# Side-chain swaps in a minibinder against an HD domain-containing protein

The target was an HD domain-containing protein from Actinomycetes.

Target sequence: MDDLVADAAALAENYVAPLGRRWRHVQGVARRALELSVGVRADDAAAVVAAAWLHDVGYAPEIATTGFHPLDGARWLRDQGWPASVVGLVAHHSGARFESVERGLVAELGEFAFADSDLDDLLAAADMTTGPGGERFTLEERLAEIRTRYAPGSVVHRTWLVAERAVGEAVHRAHVRAEVRAERVAQSANG

Starting binder sequence: MKFTPEERERRATRRAYLQLQIELLRPAIELLEKSGNNSRAVRQFVEDLKEDLRAAERELRELA

A model of the two together, with the target as the first chain:
């Protein structure tokens, strides 16, 4: 677990820390991803926390190519030899599959299989409940912040008009699953 | 103090969640401290996780 996570954190610092608020956001997302990993298998928790550290590396000028950071980050991490599970989580984080449509990059994002897994939901929940400076946000606060920050008609604004429901459902599933895991432990302790 | 059946169930679920959180945080902190990676990012993450651990332990005591 923790060599993967420690390596991810160090790499993210090298490439994301120069970007200011984005570095604080990434740190917050990693912390939140671990928090949401209650009752998750250790290997899976390591993968999603590592992906949380790395999810925005595609913004780094040394890494960016297409200007679509989930794709740019995933391609770079694949070429660096990162595990496919981590790379796939980064490629498809949050609303990436919807943004790829708006950017005309669906085929390119398709280089990375979308697992549509519980871990994809967990990463989306971590990302969507962490503010741009690493603040703890509700989903509603995060969606409002996105709507305010990006001009109507922009790629990101258009993306979230269509992504909001599906990503919100993913966030809800992740929270429900964490609660169910805790309930099962409580019932077993009483049984 | 007495709790309704519903309050007892909510408290038990919260207690279980906190226990799982503690069981996740302690080994994660130990392994990160032993990783040999001394980057500022890892050190800050460890400090953040220790804050989370202390908060979880405090709340668990309050629910005792």
């Amino acid at each position: 677990m923790d060599d993967l996570v420690a390596d991810a954190a160090a790499l993210a610092e090298n490439y994301v820390a120069p970007l200011g608020r984005r570095w604080r956001h990434v740190q917050g997302v990693a912390r939140r991803a671990l928090e949401l990993s209650v009752g998750v298998r250790a290997d899976d928790a390591a993968a999603v926390v590592a992906a949380a550290w790395l999810h925005d590396v595609g913004y780094a000028p040394e890494i960016a190519t297409t200007g679509f950071h989930p794709l740019d980050g995933a391609r770079w991490l694949r070429d660096q030899g990162w595990p496919a599970s981590v790379v796939g989580l980064v490629a498809h984080h949050s609303g990436a599959r919807f943004e790829s449509v708006e950017r005309g990059l669906v085929a390119e994002l398709g280089e990375f299989a979308f697992a549509d897994s519980d871990l994809d939901d967990l990463l989306a929940a971590a990302d969507m409940t962490t503010g741009p400076g690493g603040e703890r946000f509700t989903l509603e606060e995060r969606l409002a912040e996105i709507r305010t920050r990006y001009a109507p008609g922009s790629v990101v604004h258009r993306t979230w008009l269509v992504a909001e429901r599906a990503v919100g459902e993913a966030v809800h599933r992740a929270h429900v699953r964490a609660e169910v895991r805790a309930e099962r432990v409580a019932q077993s302790a009483n049984g | 103090m007495k709790f309704t059946p519903e309050e007892r169930e909510r408290r038990a679920t919260r207690r279980a969640y906190l226990q799982l959180q503690i069981e996740l945080l302690r080994p994660a902190i130990e392994l990160l401290e032993k990783s040999g990676n001394n980057s500022r990012a890892v050190r800050q993450f460890v400090e953040d996780l220790k804050e989370d651990l202390r908060a979880a332990e405090r709340e668990l005591r309050e629910l005792a």

All structures and binding changes described here were computational predictions rather than experimental observations.

## D48F

Relative to the starting binder, D48F strengthened the predicted association with the target. Asp48, on the binder's second helix, had formed a salt bridge with target Arg31. Phe48 gave up that bridge but packed against both Gln27 and Arg31 of the target. Since binder Glu51 and Asp52 already paired with Arg31, covering the nonpolar stems of these target side chains may have been worth more than additional charge. This mutant became the parent sequence.

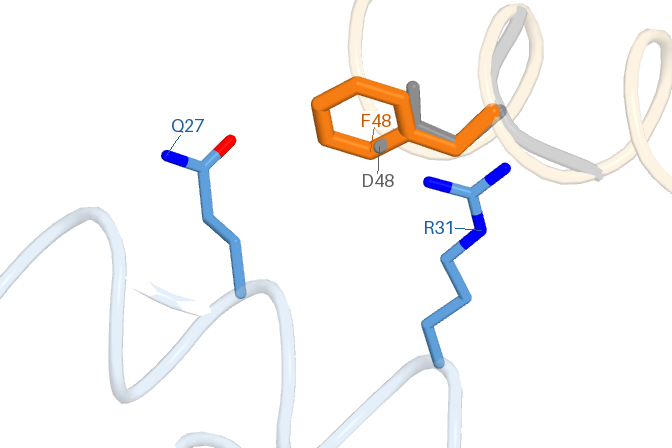
D48F beside target Gln27 and Arg31, with the old side chain in gray, the new one in orange and target residues in blue. These views use one predicted model apiece and draw its polar contacts as dashes; the text follows the consensus of the predictions, so the two can differ.

## A16E+Y17E+L32Y+N37S

The combination A16E+Y17E+L32Y+N37S was predicted to be strongly unfavorable and was not kept. The mutant could not be placed reliably on the target. In the parent, binder Ala16 and Tyr17 had covered target Val38, Ala182, Val185 and Ala186, while binder Leu32 and Asn37 touched target Ala6. Acids would suit that nonpolar surface poorly, but no single swap could be blamed.

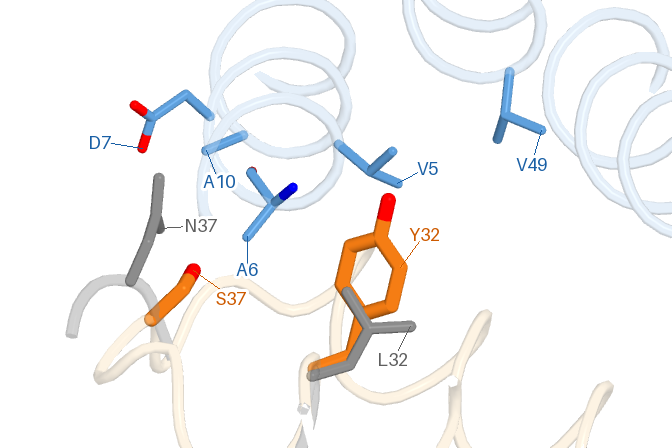
L32Y and N37S laid onto the earlier pose, near target Val5, Ala6, Asp7, Ala10 and Val49.

## Y17F+A28M+L31A+E57Q

Mutant Y17F+A28M+L31A+E57Q was classed as enhancing predicted affinity and became the parent sequence. On the binder's first helix, Phe17 kept the tyrosine's packing against target Val38 and Ala182. Met28 settled against target Val5 and Leu34, whereas alanine had only grazed Leu34. Binder Ala31 largely withdrew from target Asp2, and position 57 made no lasting contact before or after. Fuller hydrophobic packing by Met28 was a plausible contributor, although it was never isolated.

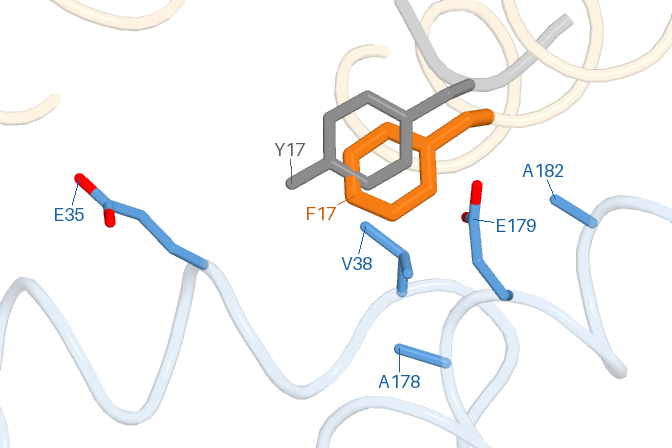
Y17F among target Glu35, Val38, Ala178, Glu179 and Ala182.

## L32Y

Built from the updated parent, L32Y was predicted to be a much weaker binder and was discarded. Binder Leu32 had rested on target Val5 and Ala6. With tyrosine, the binder adopted a different pose, in which Tyr32 packed against target Arg97, Val101 and Val106 and hydrogen-bonded to Ser100 and the Arg97 backbone. The original site probably could not accommodate the larger, hydroxyl-bearing ring.

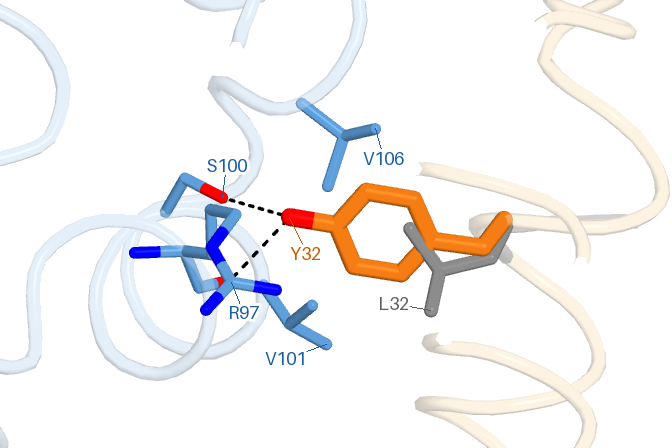
L32Y with the old binder laid onto the new pose, beside target Arg97, Ser100, Val101 and Val106.

## F48L

F48L left the modelled association essentially unaltered, and the parent retained Phe48. The phenylalanine had packed on target Arg31 and made a backbone hydrogen bond with it; leucine lacked that bond but packed on target Gln27 and Arg31. A sizeable nonpolar side chain thus appeared sufficient, whether aromatic or not.

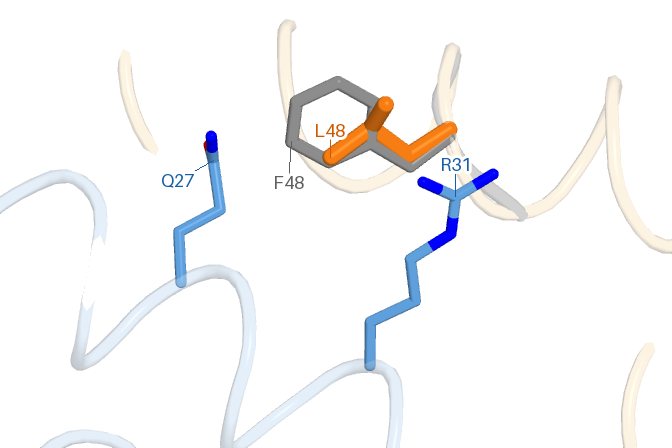
F48L beside target Gln27 and Arg31.

## A41G

The computed effect of A41G was strongly unfavorable, so alanine stayed. Near the start of the binder's second helix, Ala41 had nestled against target Ala9, Glu13 and Trp23. Glycine preserved the backbone hydrogen bond to Glu13 but lost the packing, and new contacts from binder Ser39 and Val42 did not compensate. Removing the methyl group probably left a cavity and may also have loosened the helix.

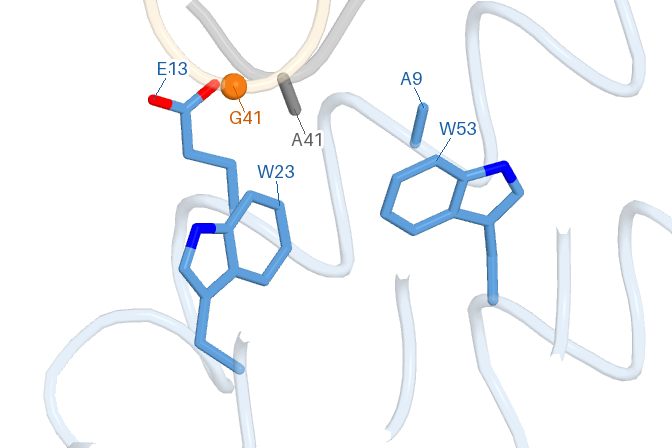
A41G near target Ala9, Glu13, Trp23 and Trp53.

## L20E

Mutant L20E was classed as sharply lowering predicted affinity and was dropped. Leu20, on the binder's first helix, had packed against target Gly39, Ala182 and Val185. Glutamate lost Ala182 and lay against target Val38, Gly39 and Val185 without forming a salt bridge. The likely cost was stripping water from a carboxylate in a nonpolar setting.

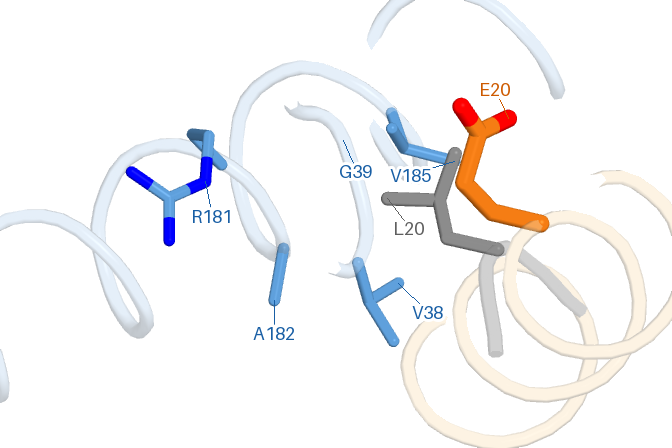
L20E among target Val38, Gly39, Arg181, Ala182 and Val185.

## E51R

E51R, made from the same parent, was expected to bind far more weakly and was not retained. Glu51, on the binder's second helix, had formed a salt bridge with target Arg31, and the mutant had no dependable binding pose. Reversing the charge presumably replaced attraction with repulsion.

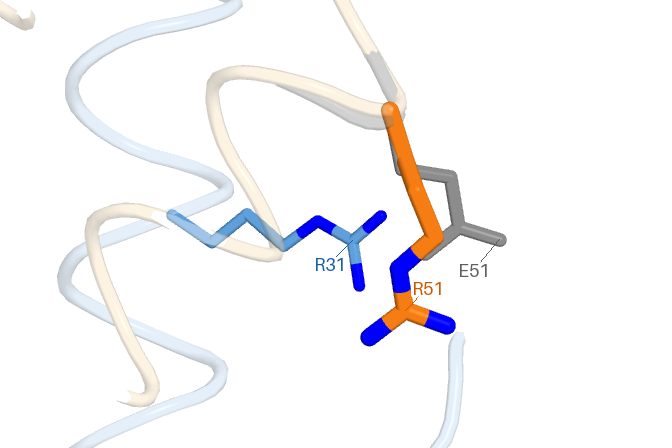
E51R laid onto the earlier pose, beside target Arg31.

## R40Q

Compared with the parent sequence, R40Q did not appreciably alter the predicted association, and arginine stayed. Binder Arg40 had bridged to target Glu13 in the starting design but only brushed it in this parent, as did Gln40. The positive charge therefore seemed dispensable.

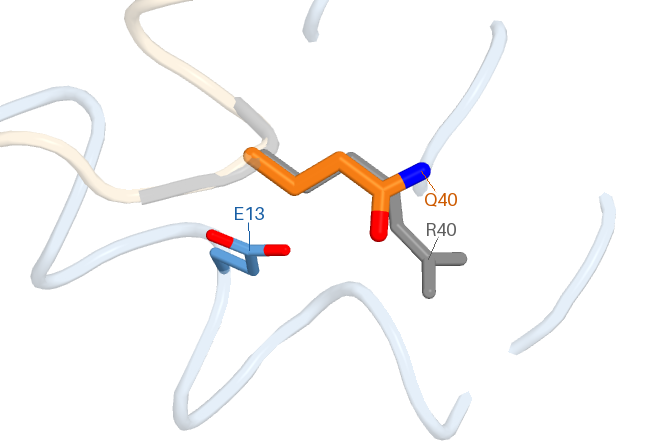
R40Q beside target Glu13.

## F17Q+M28F+K34R+N37H

F17Q+M28F+K34R+N37H was unfavorable in the prediction, leaving the parent unchanged. Binder Gln17 kept target Ala182 but lost Val38, and binder Thr13 slipped off target Ala182 and Glu183. Binder Phe28 reached beyond target Val5 and Leu34 to Ala45, Ala46 and Val49. In the binder's loop, His37 turned glancing contacts with target Ala6, Asp7 and Ala10 into packing and hydrogen-bonded to Asp7, while binder position 34 stayed clear of the target. The added contacts brought no net benefit, and the cause of the decline remained unresolved.

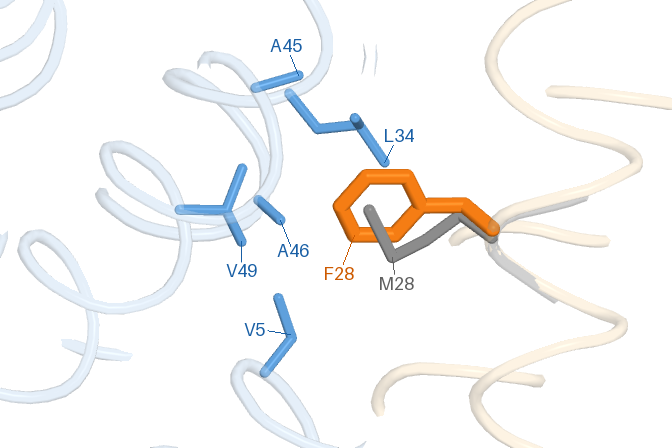
M28F among target Val5, Leu34, Ala45, Ala46 and Val49.

## A16R

Mutant A16R was classed as greatly lowering predicted affinity and was set aside. Ala16, on the binder's first helix, had fitted against target Ala182, Val185 and Ala186. Arginine kept the latter two, reached target Ala189 and hydrogen-bonded to the Ala186 backbone. However, binder positions 13, 16 and 20 all lost Ala182, suggesting that the long side chain hindered close approach of the helices.

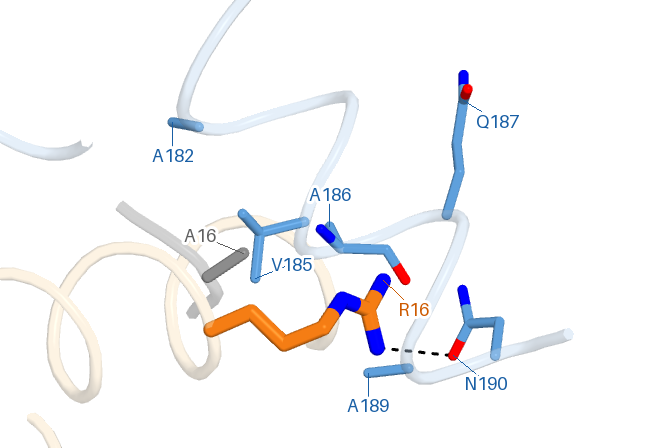
A16R near target Ala182, Val185, Ala186, Gln187, Ala189 and Asn190.

## L32F+F48L+L49I+E51R

The L32F+F48L+L49I+E51R mutant was modelled as a far weaker binder than its parent and was not kept. No reliable pose emerged. In the parent, binder Leu32 had contacted target Val5 and Ala6, Leu49 had met target Leu34, and Phe48 and Glu51 had engaged target Arg31. E51R alone had produced a similar result and F48L alone had been neutral, so the effects of L32F and L49I remained unknown.

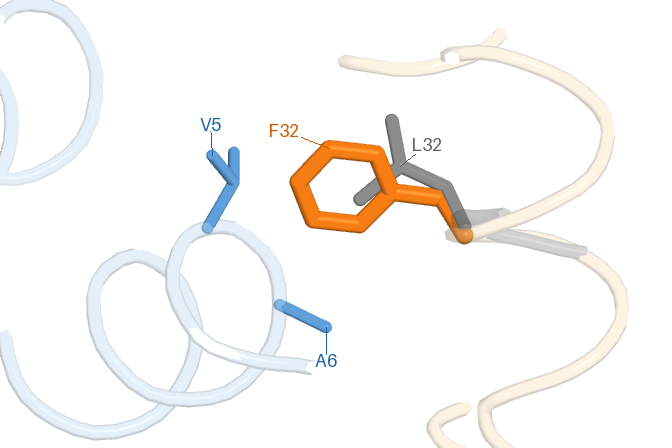
L32F laid onto the earlier pose, beside target Val5 and Ala6.

## A16Q

Relative to the parent sequence, A16Q weakened the computed association and was not adopted. Of the alanine's target partners, Ala182, Val185 and Ala186, glutamine retained only Ala186, and binder Thr13 lost target Ala182 and Glu183. The penalty was milder than with arginine, but both results suggested that this site suited a small nonpolar residue better than a long polar one.

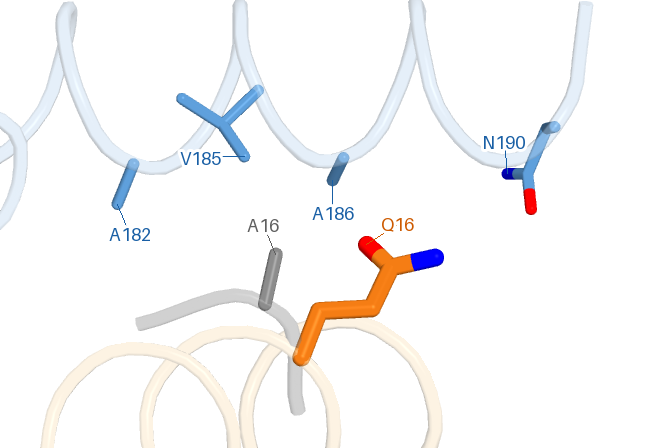
A16Q near target Ala182, Val185, Ala186 and Asn190.

## L20Q+R40E+A41H+F45S

L20Q+R40E+A41H+F45S was predicted to be highly unfavorable, and the parent stood. The binding pose was uncertain. Binder Phe45 had packed against target Ala30, Arg31, Val49 and Trp53, a surface that serine could hardly cover. On the binder, His41 may also have crowded the alanine's niche, Gln20 replaced a nonpolar contact, and Glu40 put like charge near target Glu13. These possible costs could not be separated.

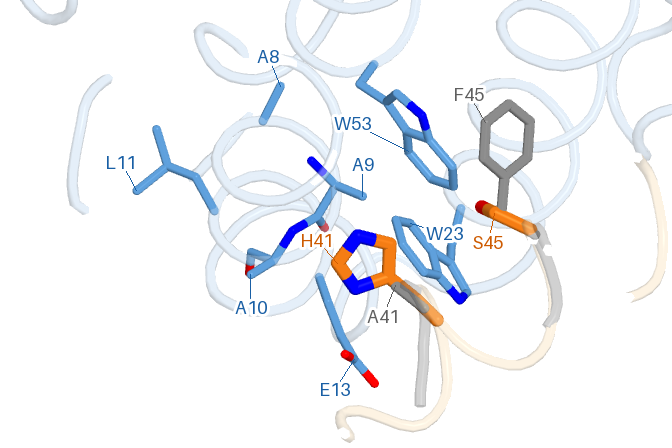
A41H and F45S laid onto the earlier pose, near target Ala9, Glu13, Trp23 and Trp53.

## A16F+L20H+S39K+F45Q

Mutant A16F+L20H+S39K+F45Q was classed as severely lowering expected affinity and was discarded. It too lacked a trustworthy pose. The swaps enlarged binder Ala16, made the hydrophobic Leu20 and Phe45 more polar, and charged loop residue Ser39, which had only skimmed target Ala10 and Glu13. Disrupted packing along both binder helices was plausible, although no individual swap was singled out.

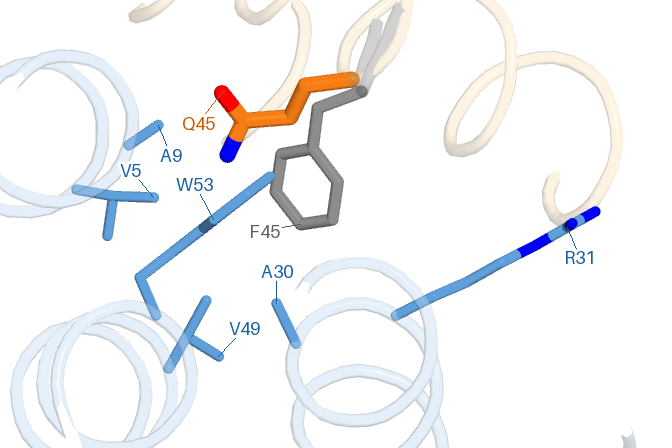
F45Q laid onto the earlier pose, among target Val5, Ala9, Ala30, Arg31, Val49 and Trp53.

## F17R

The F17R mutant was predicted to bind more strongly than its parent and replaced it. Binder Arg17 preserved the phenylalanine's packing on target Val38 and Ala182 and added a salt bridge with target Glu179. Its aliphatic stem apparently served the nonpolar surface while its charged tip reached the neighboring acid.

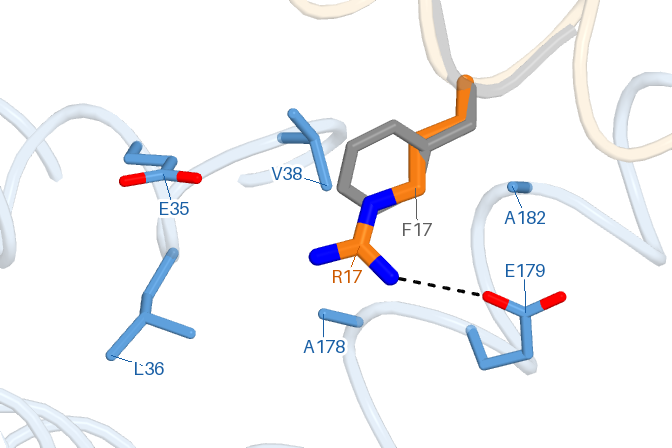
F17R among target Glu35, Leu36, Val38, Ala178, Glu179 and Ala182.

## The resulting design and the target's preferences

The best design carried Y17R+A28M+L31A+D48F+E57Q relative to the start. Its predicted binding was far stronger, and its interface was modelled with confidence.

Final binder sequence: MKFTPEERERRATRRARLQLQIELLRPMIEALEKSGNNSRAVRQFVEFLKEDLRAAQRELRELA

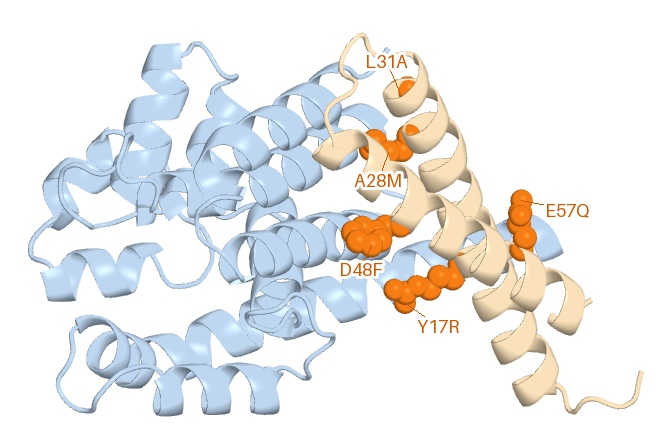
The final complex, with the target in pale blue, the binder in pale orange and side chains that differ from the start as orange spheres.

On the binder's first helix, the predictions favored a small Ala16 and a hydrophobic Leu20 against the target surface around Ala182 and Val185, with Arg17 both packing on target Val38 and pairing with Glu179. Leu32 suited target Val5 and Ala6. Binder Leu24 and Met28 covered target Leu34, although neither was tested alone.

On the second helix, the predictions favored the methyl group of Ala41 against target Ala9 and Trp23, and phenylalanine or leucine at position 48 with an acidic Glu51 beside target Arg31. Binder Asp52 also paired with that arginine, while position 40 tolerated glutamine. Phe45 appeared central against target Val49 and Trp53, but was changed only alongside other residues.

The predictions argued against long polar side chains at binder position 16, an acid at 20, tyrosine at 32, glycine at 41 and a positive charge at 51. Overall, they favored closely fitted nonpolar side chains, with charges placed where the target offered an opposite partner.